The target is an anti-sigma factor antagonist from Cyanophyceae.

Target sequence: MFKVFQPNQFVTEVNAFEIREWVQDSISKGANHLLIDFQDVTFINSSGLGALAIALKMVRDAGCRLAICSLSAQARMTLEIAGMDRAFEIYACSDEFKRNTLEVQAQGV

Starting binder sequence: MSEEFIKEVERIFALLFKYAREHGLSPEQRSIIKDPGEELLRILLDSNSPDDSEEIRELMERLEELMEQ

The two are predicted to dock like this:
Amino acid sequence: MFKVFQPNQFVTEVNAFEIREWVQDSISKGANHLLIDFQDVTFINSSGLGALAIALKMVRDAGCRLAICSLSAQARMTLEIAGMDRAFEIYACSDEFKRNTLEVQAQGV
Amino acid sequence: MSEEFIKEVERIFALLFKYAREHGLSPEQRSIIKDPGEELLRILLDSNSPDDSEEIRELMERLEELMEQ
Repeated sequence: MFKVFQPNQFVTEVNAFEIREWVQDSISKGANHLLIDFQDVTFINSSGLGALAIALKMVRDAGCRLAICSLSAQARMTLEIAGMDRAFEIYACSDEFKRNTLEVQAQGV
Repeated sequence: MSEEFIKEVERIFALLFKYAREHGLSPEQRSIIKDPGEELLRILLDSNSPDDSEEIRELMERLEELMEQ
């Protein structure tokens, strides 16, 4: 089961709690593929990176998968500076994530 | 996971970005910043305890020493 979250214009301390709540709620509902879609996000700061790192830990502890997509150039640079770019599965858009997930399921059978 | 642990993680990223603002992003400086960021994620993802603060504290101390240059 897939769950997608699309943050507002910013990923900062203002919405870090919302991201954690979404992850917990999605896991409790039986989701095993989680995606954060950055298509509307124009800015992310150090608190936002902390929120993403915590989300990744929560998802990994639950045995689930977390990916992100639609990063702006600023958001991608911010992740790269902090060394987070290799920790996340990153896709150009949500459709690419969904296609990749279907291919993995077909191979794993 | 305690709120204090979450704030500690956020502080480490804030220190990394402070270093980047003060020193720039040459390939050498990016390598200095990237290693602590990757180490934080390793500690976070390998920990089964939200209070595994000793490794986090040691990382914070190393970052504070780096900032004193």

Every structure and outcome here is computed, and none comes from a measurement.

Is the binder with aspartate 46 to alanine predicted to be stronger than the starting template?

Prediction: No, equivalent. Neither residue at this loop position makes steady contact with the target, so the charge seems dispensable. The template stays.

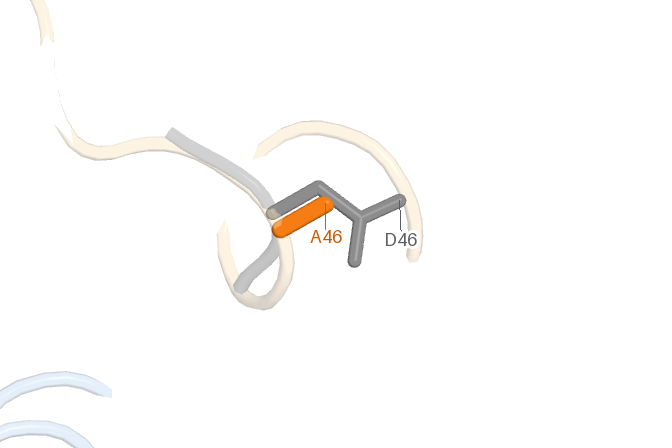
Aspartate 46 to alanine, with no target residue near enough to draw; close-ups show old side chains in gray, new ones in orange and target residues in blue. The close-ups each come from a single predicted structure, whose polar contacts are dashed; the discussion ignores those that don't recur across predictions.

Suppose isoleucine 6 to leucine and leucine 44 to valine were present. Would the binder be expected to bind more poorly?

Prediction: No, about as well as before. In helix 1, Leu6 keeps target Ile54 but loses target Arg20. In helix 2, Val44 still rests against target Ala53 and Lys57, but gives up Ile54 and a backbone hydrogen bond to Lys57. This patch apparently tolerates some reshaping. Neither substitution is kept.

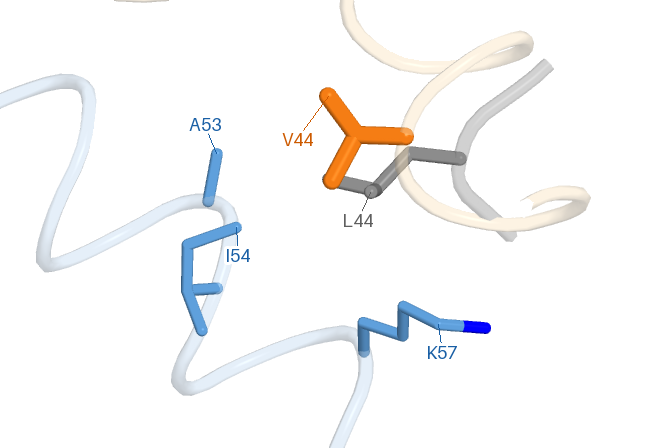
Leucine 44 to valine, with target Ala53, Ile54 and Lys57.

Do methionine 1 to tyrosine, isoleucine 6 to arginine and leucine 44 to phenylalanine do anything to predicted binding?

Prediction: Yes, they weaken it. All three original residues lie against target Ile54, and the variant cannot be placed reliably. The rings may crowd this patch, or Arg6 may be repelled by target Arg20. The template stays.

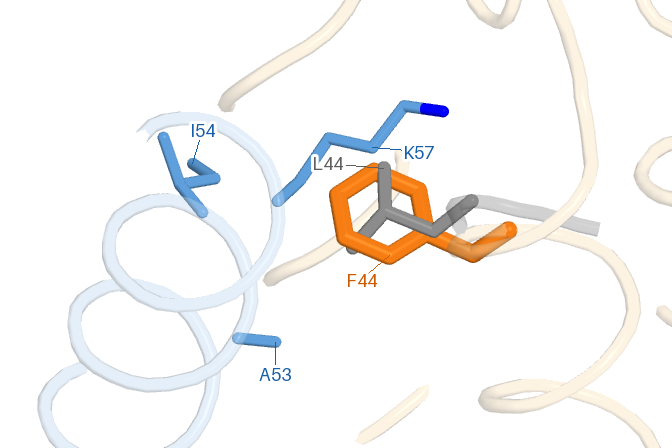
Leucine 44 to phenylalanine, with target Ala53, Ile54 and Lys57.

Do methionine 1 to leucine and isoleucine 6 to alanine leave the modelled affinity intact?

Prediction: Yes, it is intact. Leu1 takes over methionine's contacts with target Ile54 and Lys57, while Ala6 only grazes target Arg20 and Ile54. Position 6 seems not to need a large side chain. Neither substitution is kept.

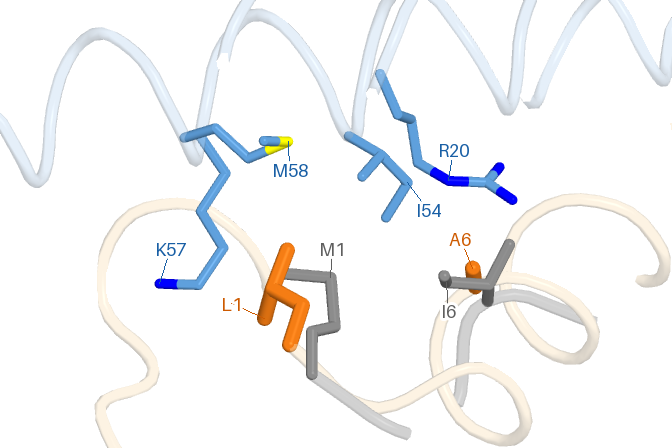
Methionine 1 to leucine and isoleucine 6 to alanine, with target Arg20, Ile54, Lys57 and Met58.

Does serine 47 to proline strengthen predicted binding?

Prediction: Yes, it does. The loop residue loses its backbone hydrogen bond to target Lys57, and proline makes no steady contact. Elsewhere, binder Phe5 gains target Lys57, Phe17 gains target Ala82, and Glu10 forms a salt bridge with target Arg20, although Leu41 and Leu45 lose some packing. Proline may stiffen the loop and help seat the helices. This variant becomes the template.

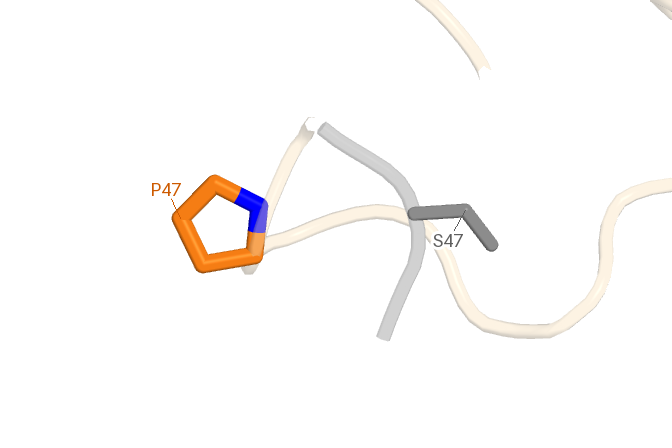
Serine 47 to proline, with the old binder overlaid on the new pose and no target residue near enough to draw.

True or false: valine 9 to phenylalanine with leucine 44 to isoleucine weakens predicted binding.

Prediction: True, and by a lot. In the template, Val9 meets target Ile54, while Leu44 meets target Ala53 and hydrogen-bonds to Lys57 through the backbone. The variant has no dependable pose. A ring at position 9 may be too bulky against the target helix, though Ile44 could also contribute. The template stays.

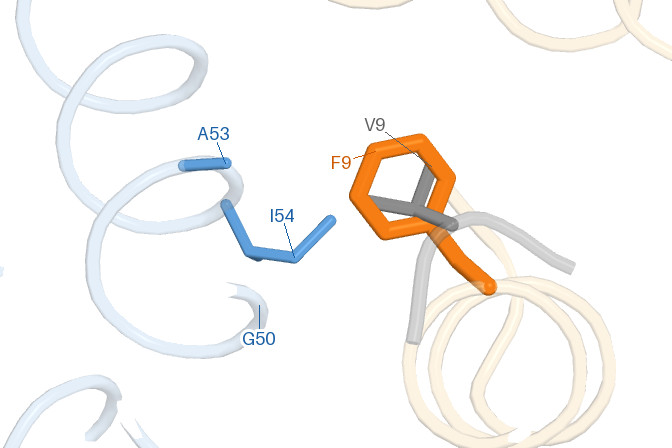
Valine 9 to phenylalanine, with target Gly50, Ala53 and Ile54.

Is the variant with isoleucine 33 to leucine, leucine 44 to tyrosine and aspartate 51 to asparagine predicted to be stronger than the template?

Prediction: No, far weaker. The substitutions disturb Ile33's contact with target Ile81, Leu44's fit against target Ala53, and Asp51's salt bridge to target Lys57. Tyrosine adds bulk and asparagine removes a charge, but the pose is too uncertain to show which matters. None is kept.

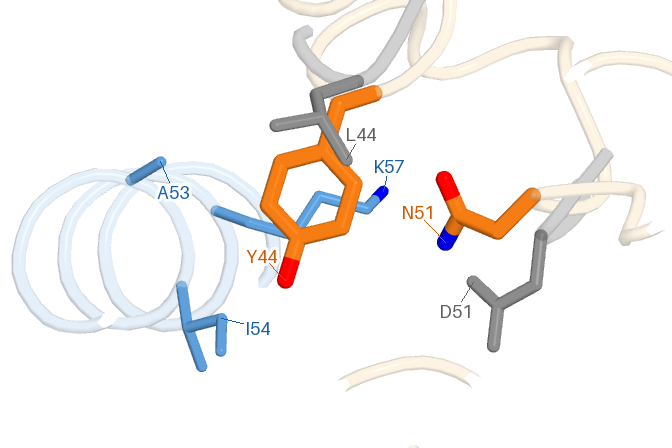
Leucine 44 to tyrosine and aspartate 51 to asparagine, with target Ala53, Ile54 and Lys57.

Suppose valine 9 to methionine and phenylalanine 13 to serine were present. Would the binder be expected to bind more poorly?

Prediction: Yes, much more poorly. Phe13 fills a largely nonpolar hollow lined by target Ser46, Leu49, Gly50, Ala53, Ala82 and Met84. A small, polar serine would probably leave it empty, and Met9 may fit target Ile54 less well than valine. No trustworthy pose emerges, and the template stays.

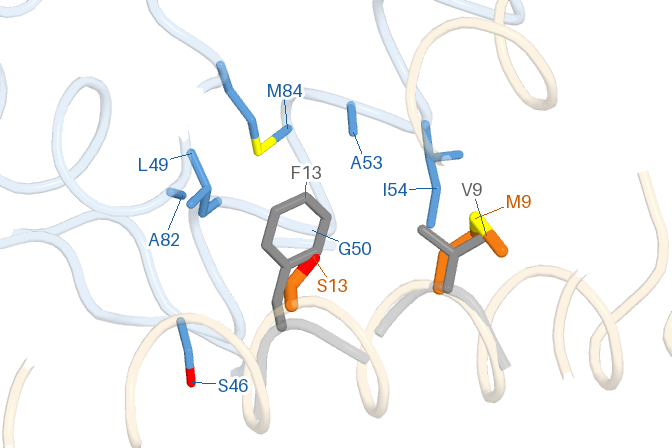
Phenylalanine 13 to serine and valine 9 to methionine, with target Ser46, Leu49, Gly50, Ala53, Ile54, Ala82 and Met84.

Do lysine 34 to arginine and aspartate 46 to alanine do anything to predicted binding?

Prediction: Yes, they strengthen it. Arg34, in helix 2, keeps lysine's contacts with the target: a hydrogen bond to the Glu80 backbone, packing against Gly83 and a salt bridge to Asp85. It also lies against target Arg86, despite their like charges. Binder Ser49 gains hydrogen bonds to target Lys57 as Leu44 loses its own, and Glu10 loses its salt bridge. Ala46 makes no steady contact and was neutral alone, so arginine is the likelier cause. Both enter the template.

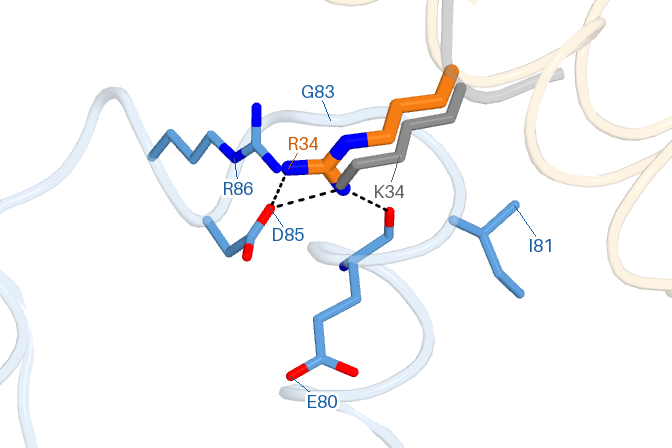
Lysine 34 to arginine, with target Glu80, Ile81, Gly83, Asp85 and Arg86.

Do phenylalanine 5 to glutamate and glutamate 38 to methionine leave the modelled affinity intact?

Prediction: No, it drops. Glu5 abandons the ring's packing against target Ile54 and Lys57. Met38 still touches target Gly83 but cannot make glutamate's salt bridge to target Arg86. Binder Ser49 and Asp51 also release target Lys57, which pairs with Leu44 and Asp52 instead. Either substitution could be responsible, and neither is kept.

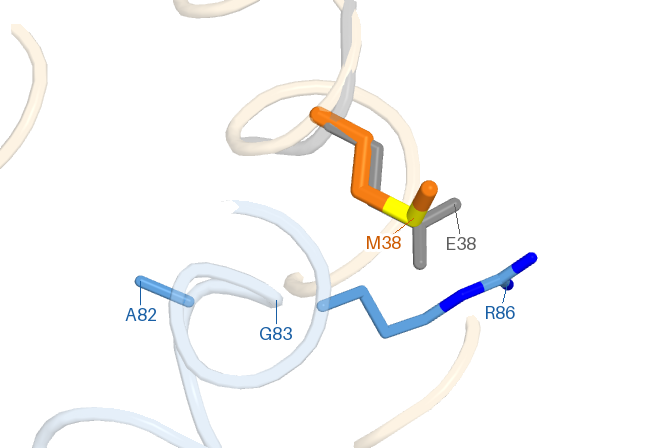
Glutamate 38 to methionine, with target Ala82, Gly83 and Arg86.

Do methionine 1 to glutamine and arginine 34 to glutamate strengthen predicted binding?

Prediction: No, binding gets weaker. Polar Gln1 loses target Ile54 and Lys57. Glu34 forms a salt bridge with target Arg86 but gives up target Glu80, Gly83 and Asp85, and binder Asp51 loses its bridge to target Lys57. The new charge pair apparently does not repay these losses. The template stays.

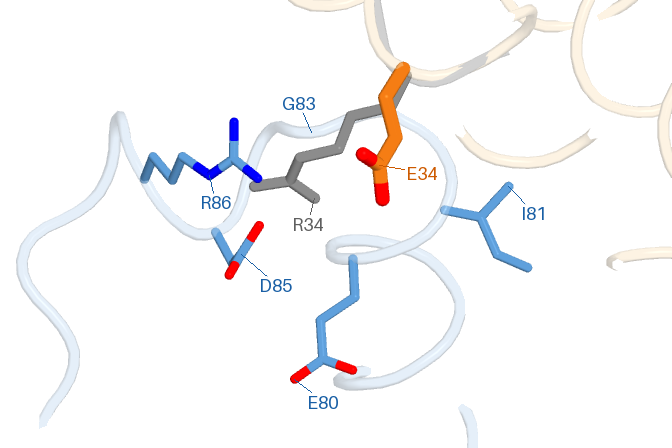
Arginine 34 to glutamate, with target Glu80, Ile81, Gly83, Asp85 and Arg86.

True or false: glutamine 29 to asparagine, glutamate 38 to arginine and leucine 59 to isoleucine together weaken predicted binding.

Prediction: False, it becomes stronger. Positions 29 and 59 have no steady target contact before or after. Arg38 keeps target Gly83 and trades the salt bridge with target Arg86 for packing against it. Arginines can stack despite their charges, which may help. Binder Leu41 regains target Ala53, yet Arg34 loses target Glu80, Gly83 and Asp85, so the contacts do not fully explain the gain. All three enter the template.

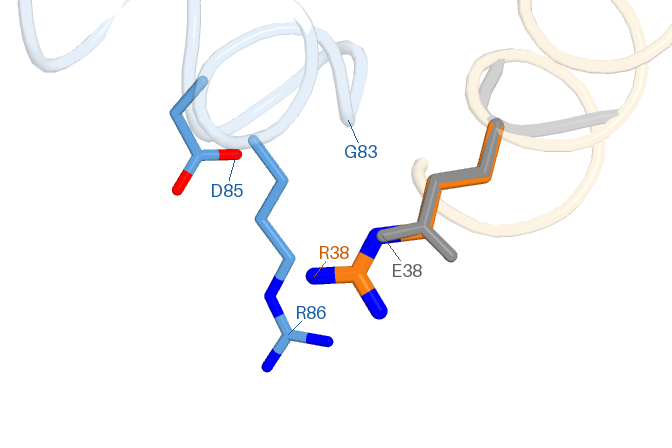
Glutamate 38 to arginine, with target Gly83, Asp85 and Arg86.

Is the variant with phenylalanine 5 to tyrosine and isoleucine 33 to aspartate predicted to be stronger than the template?

Prediction: No, far weaker. Tyr5 keeps target Lys57 but loses Ile54, and Asp33 no longer touches target Ile81. Binder Phe13 also loses target Ser46, and Phe17 loses target Leu49 and Thr78. A charge in this greasy region may unsettle both rings, though the substitutions are not tested apart. Neither is kept.

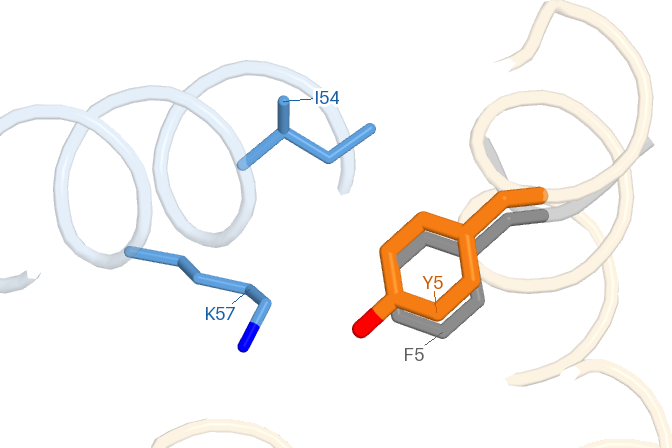
Phenylalanine 5 to tyrosine, with target Ile54 and Lys57.

Suppose arginine 38 to asparagine, serine 49 to glutamate and aspartate 51 to tyrosine were present. Would the binder be expected to bind more poorly?

Prediction: Yes, far more poorly. The shorter Asn38 scarcely reaches target Gly83 and Arg86. In the binder's loop, Glu49 loses serine's hydrogen bonds to target Lys57, and Tyr51 loses the salt bridge to it. Two regions loosen at once, which plausibly explains the large drop. The template stays.

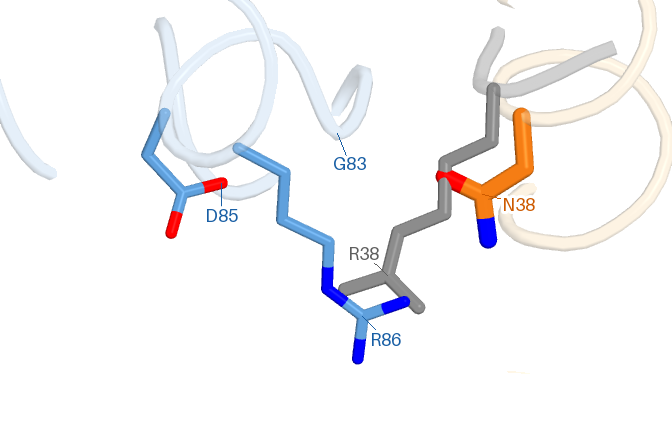
Arginine 38 to asparagine, with target Gly83, Asp85 and Arg86.

Do glutamate 10 to asparagine and serine 31 to lysine do anything to predicted binding?

Prediction: Yes, they strengthen it. Glu10 rested against target Gly50, whereas Asn10 only brushes target Ser47, Gly50 and Ala51. Position 31 makes no steady contact either way, and binder Leu41 loses target Ala53. The contacts offer no clear explanation, though a smaller, uncharged residue may sit more easily by the target helix. Both enter the template.

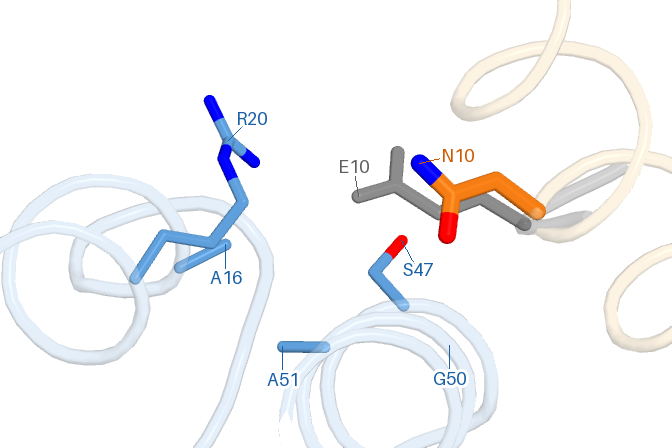
Glutamate 10 to asparagine, with target Ala16, Arg20, Ser47, Gly50 and Ala51.

Do arginine 38 to lysine and proline 50 to aspartate leave the modelled affinity intact?

Prediction: No, it drops sharply. Lys38 keeps target Gly83 but loses Arg86. Pro50 only skimmed target Lys57, Asp50 makes no steady contact, and neighbouring Ser49 loses its backbone hydrogen bond to that lysine. Binder Arg34 recovers target Glu80, Gly83 and Asp85, evidently without compensating. Lost arginine packing or a looser loop could be the cause. The template stays.

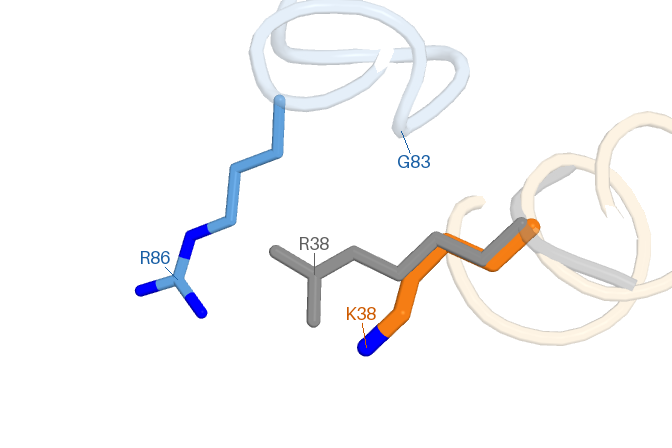
Arginine 38 to lysine, with target Gly83 and Arg86.

Does alanine 14 to aspartate strengthen predicted binding?

Prediction: No, binding stays about the same. Ala14, in helix 1, hardly reaches target Ser46, while Asp14 hydrogen-bonds to it. The bond may merely replace those both groups would make with water. The template stays.

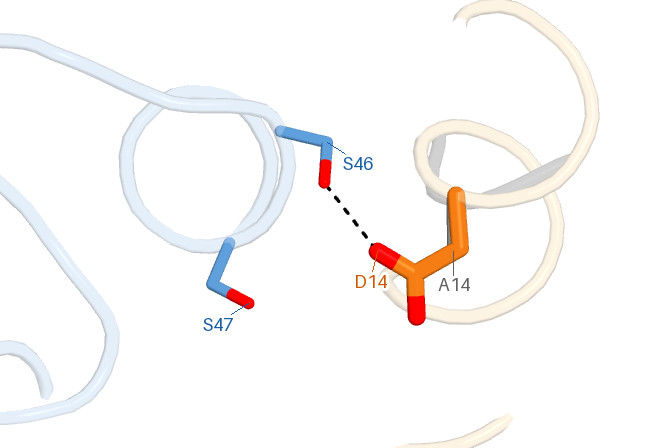
Alanine 14 to aspartate, with target Ser46 and Ser47.

The best design is therefore the template that carries Asn10, Asn29, Lys31, Arg34, Arg38, Ala46, Pro47 and Ile59. It is predicted to bind far better than the starting binder, with a confidently modelled interface.

Final sequence: MSEEFIKEVNRIFALLFKYAREHGLSPENRKIIRDPGRELLRILLAPNSPDDSEEIREIMERLEELMEQ

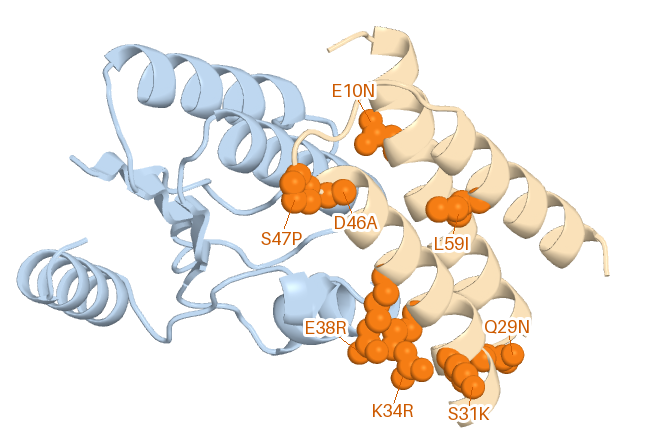
The final complex, with the target in pale blue, the binder in pale orange and side chains that differ from the start as orange spheres.

The predictions favor a nonpolar centre, with binder Phe13 in the hollow around target Leu49, Ala53 and Met84, and Phe17, Leu25 and Ile33 around target Ile81. Binder Met1, Phe5, Ile6 and Val9 cover target Ile54, while Leu41 meets target Met84 and Leu45 meets target Leu56 and Arg60. Small or medium aliphatic side chains seem acceptable at position 6.

At the edges, the predictions favor arginines at binder positions 34 and 38, near the target's Gly83 loop and Arg86. They also favor a binder loop with Pro47 and Pro50 that presents Ser49 and Asp51 to target Lys57. They weigh against polar or charged replacements at binder positions 1, 5, 13 and 33, larger side chains at 9, rings at 44, and giving up Arg38 or the bonds to target Lys57. Each of these cautions comes from combined substitutions, so the share of any single position remains uncertain.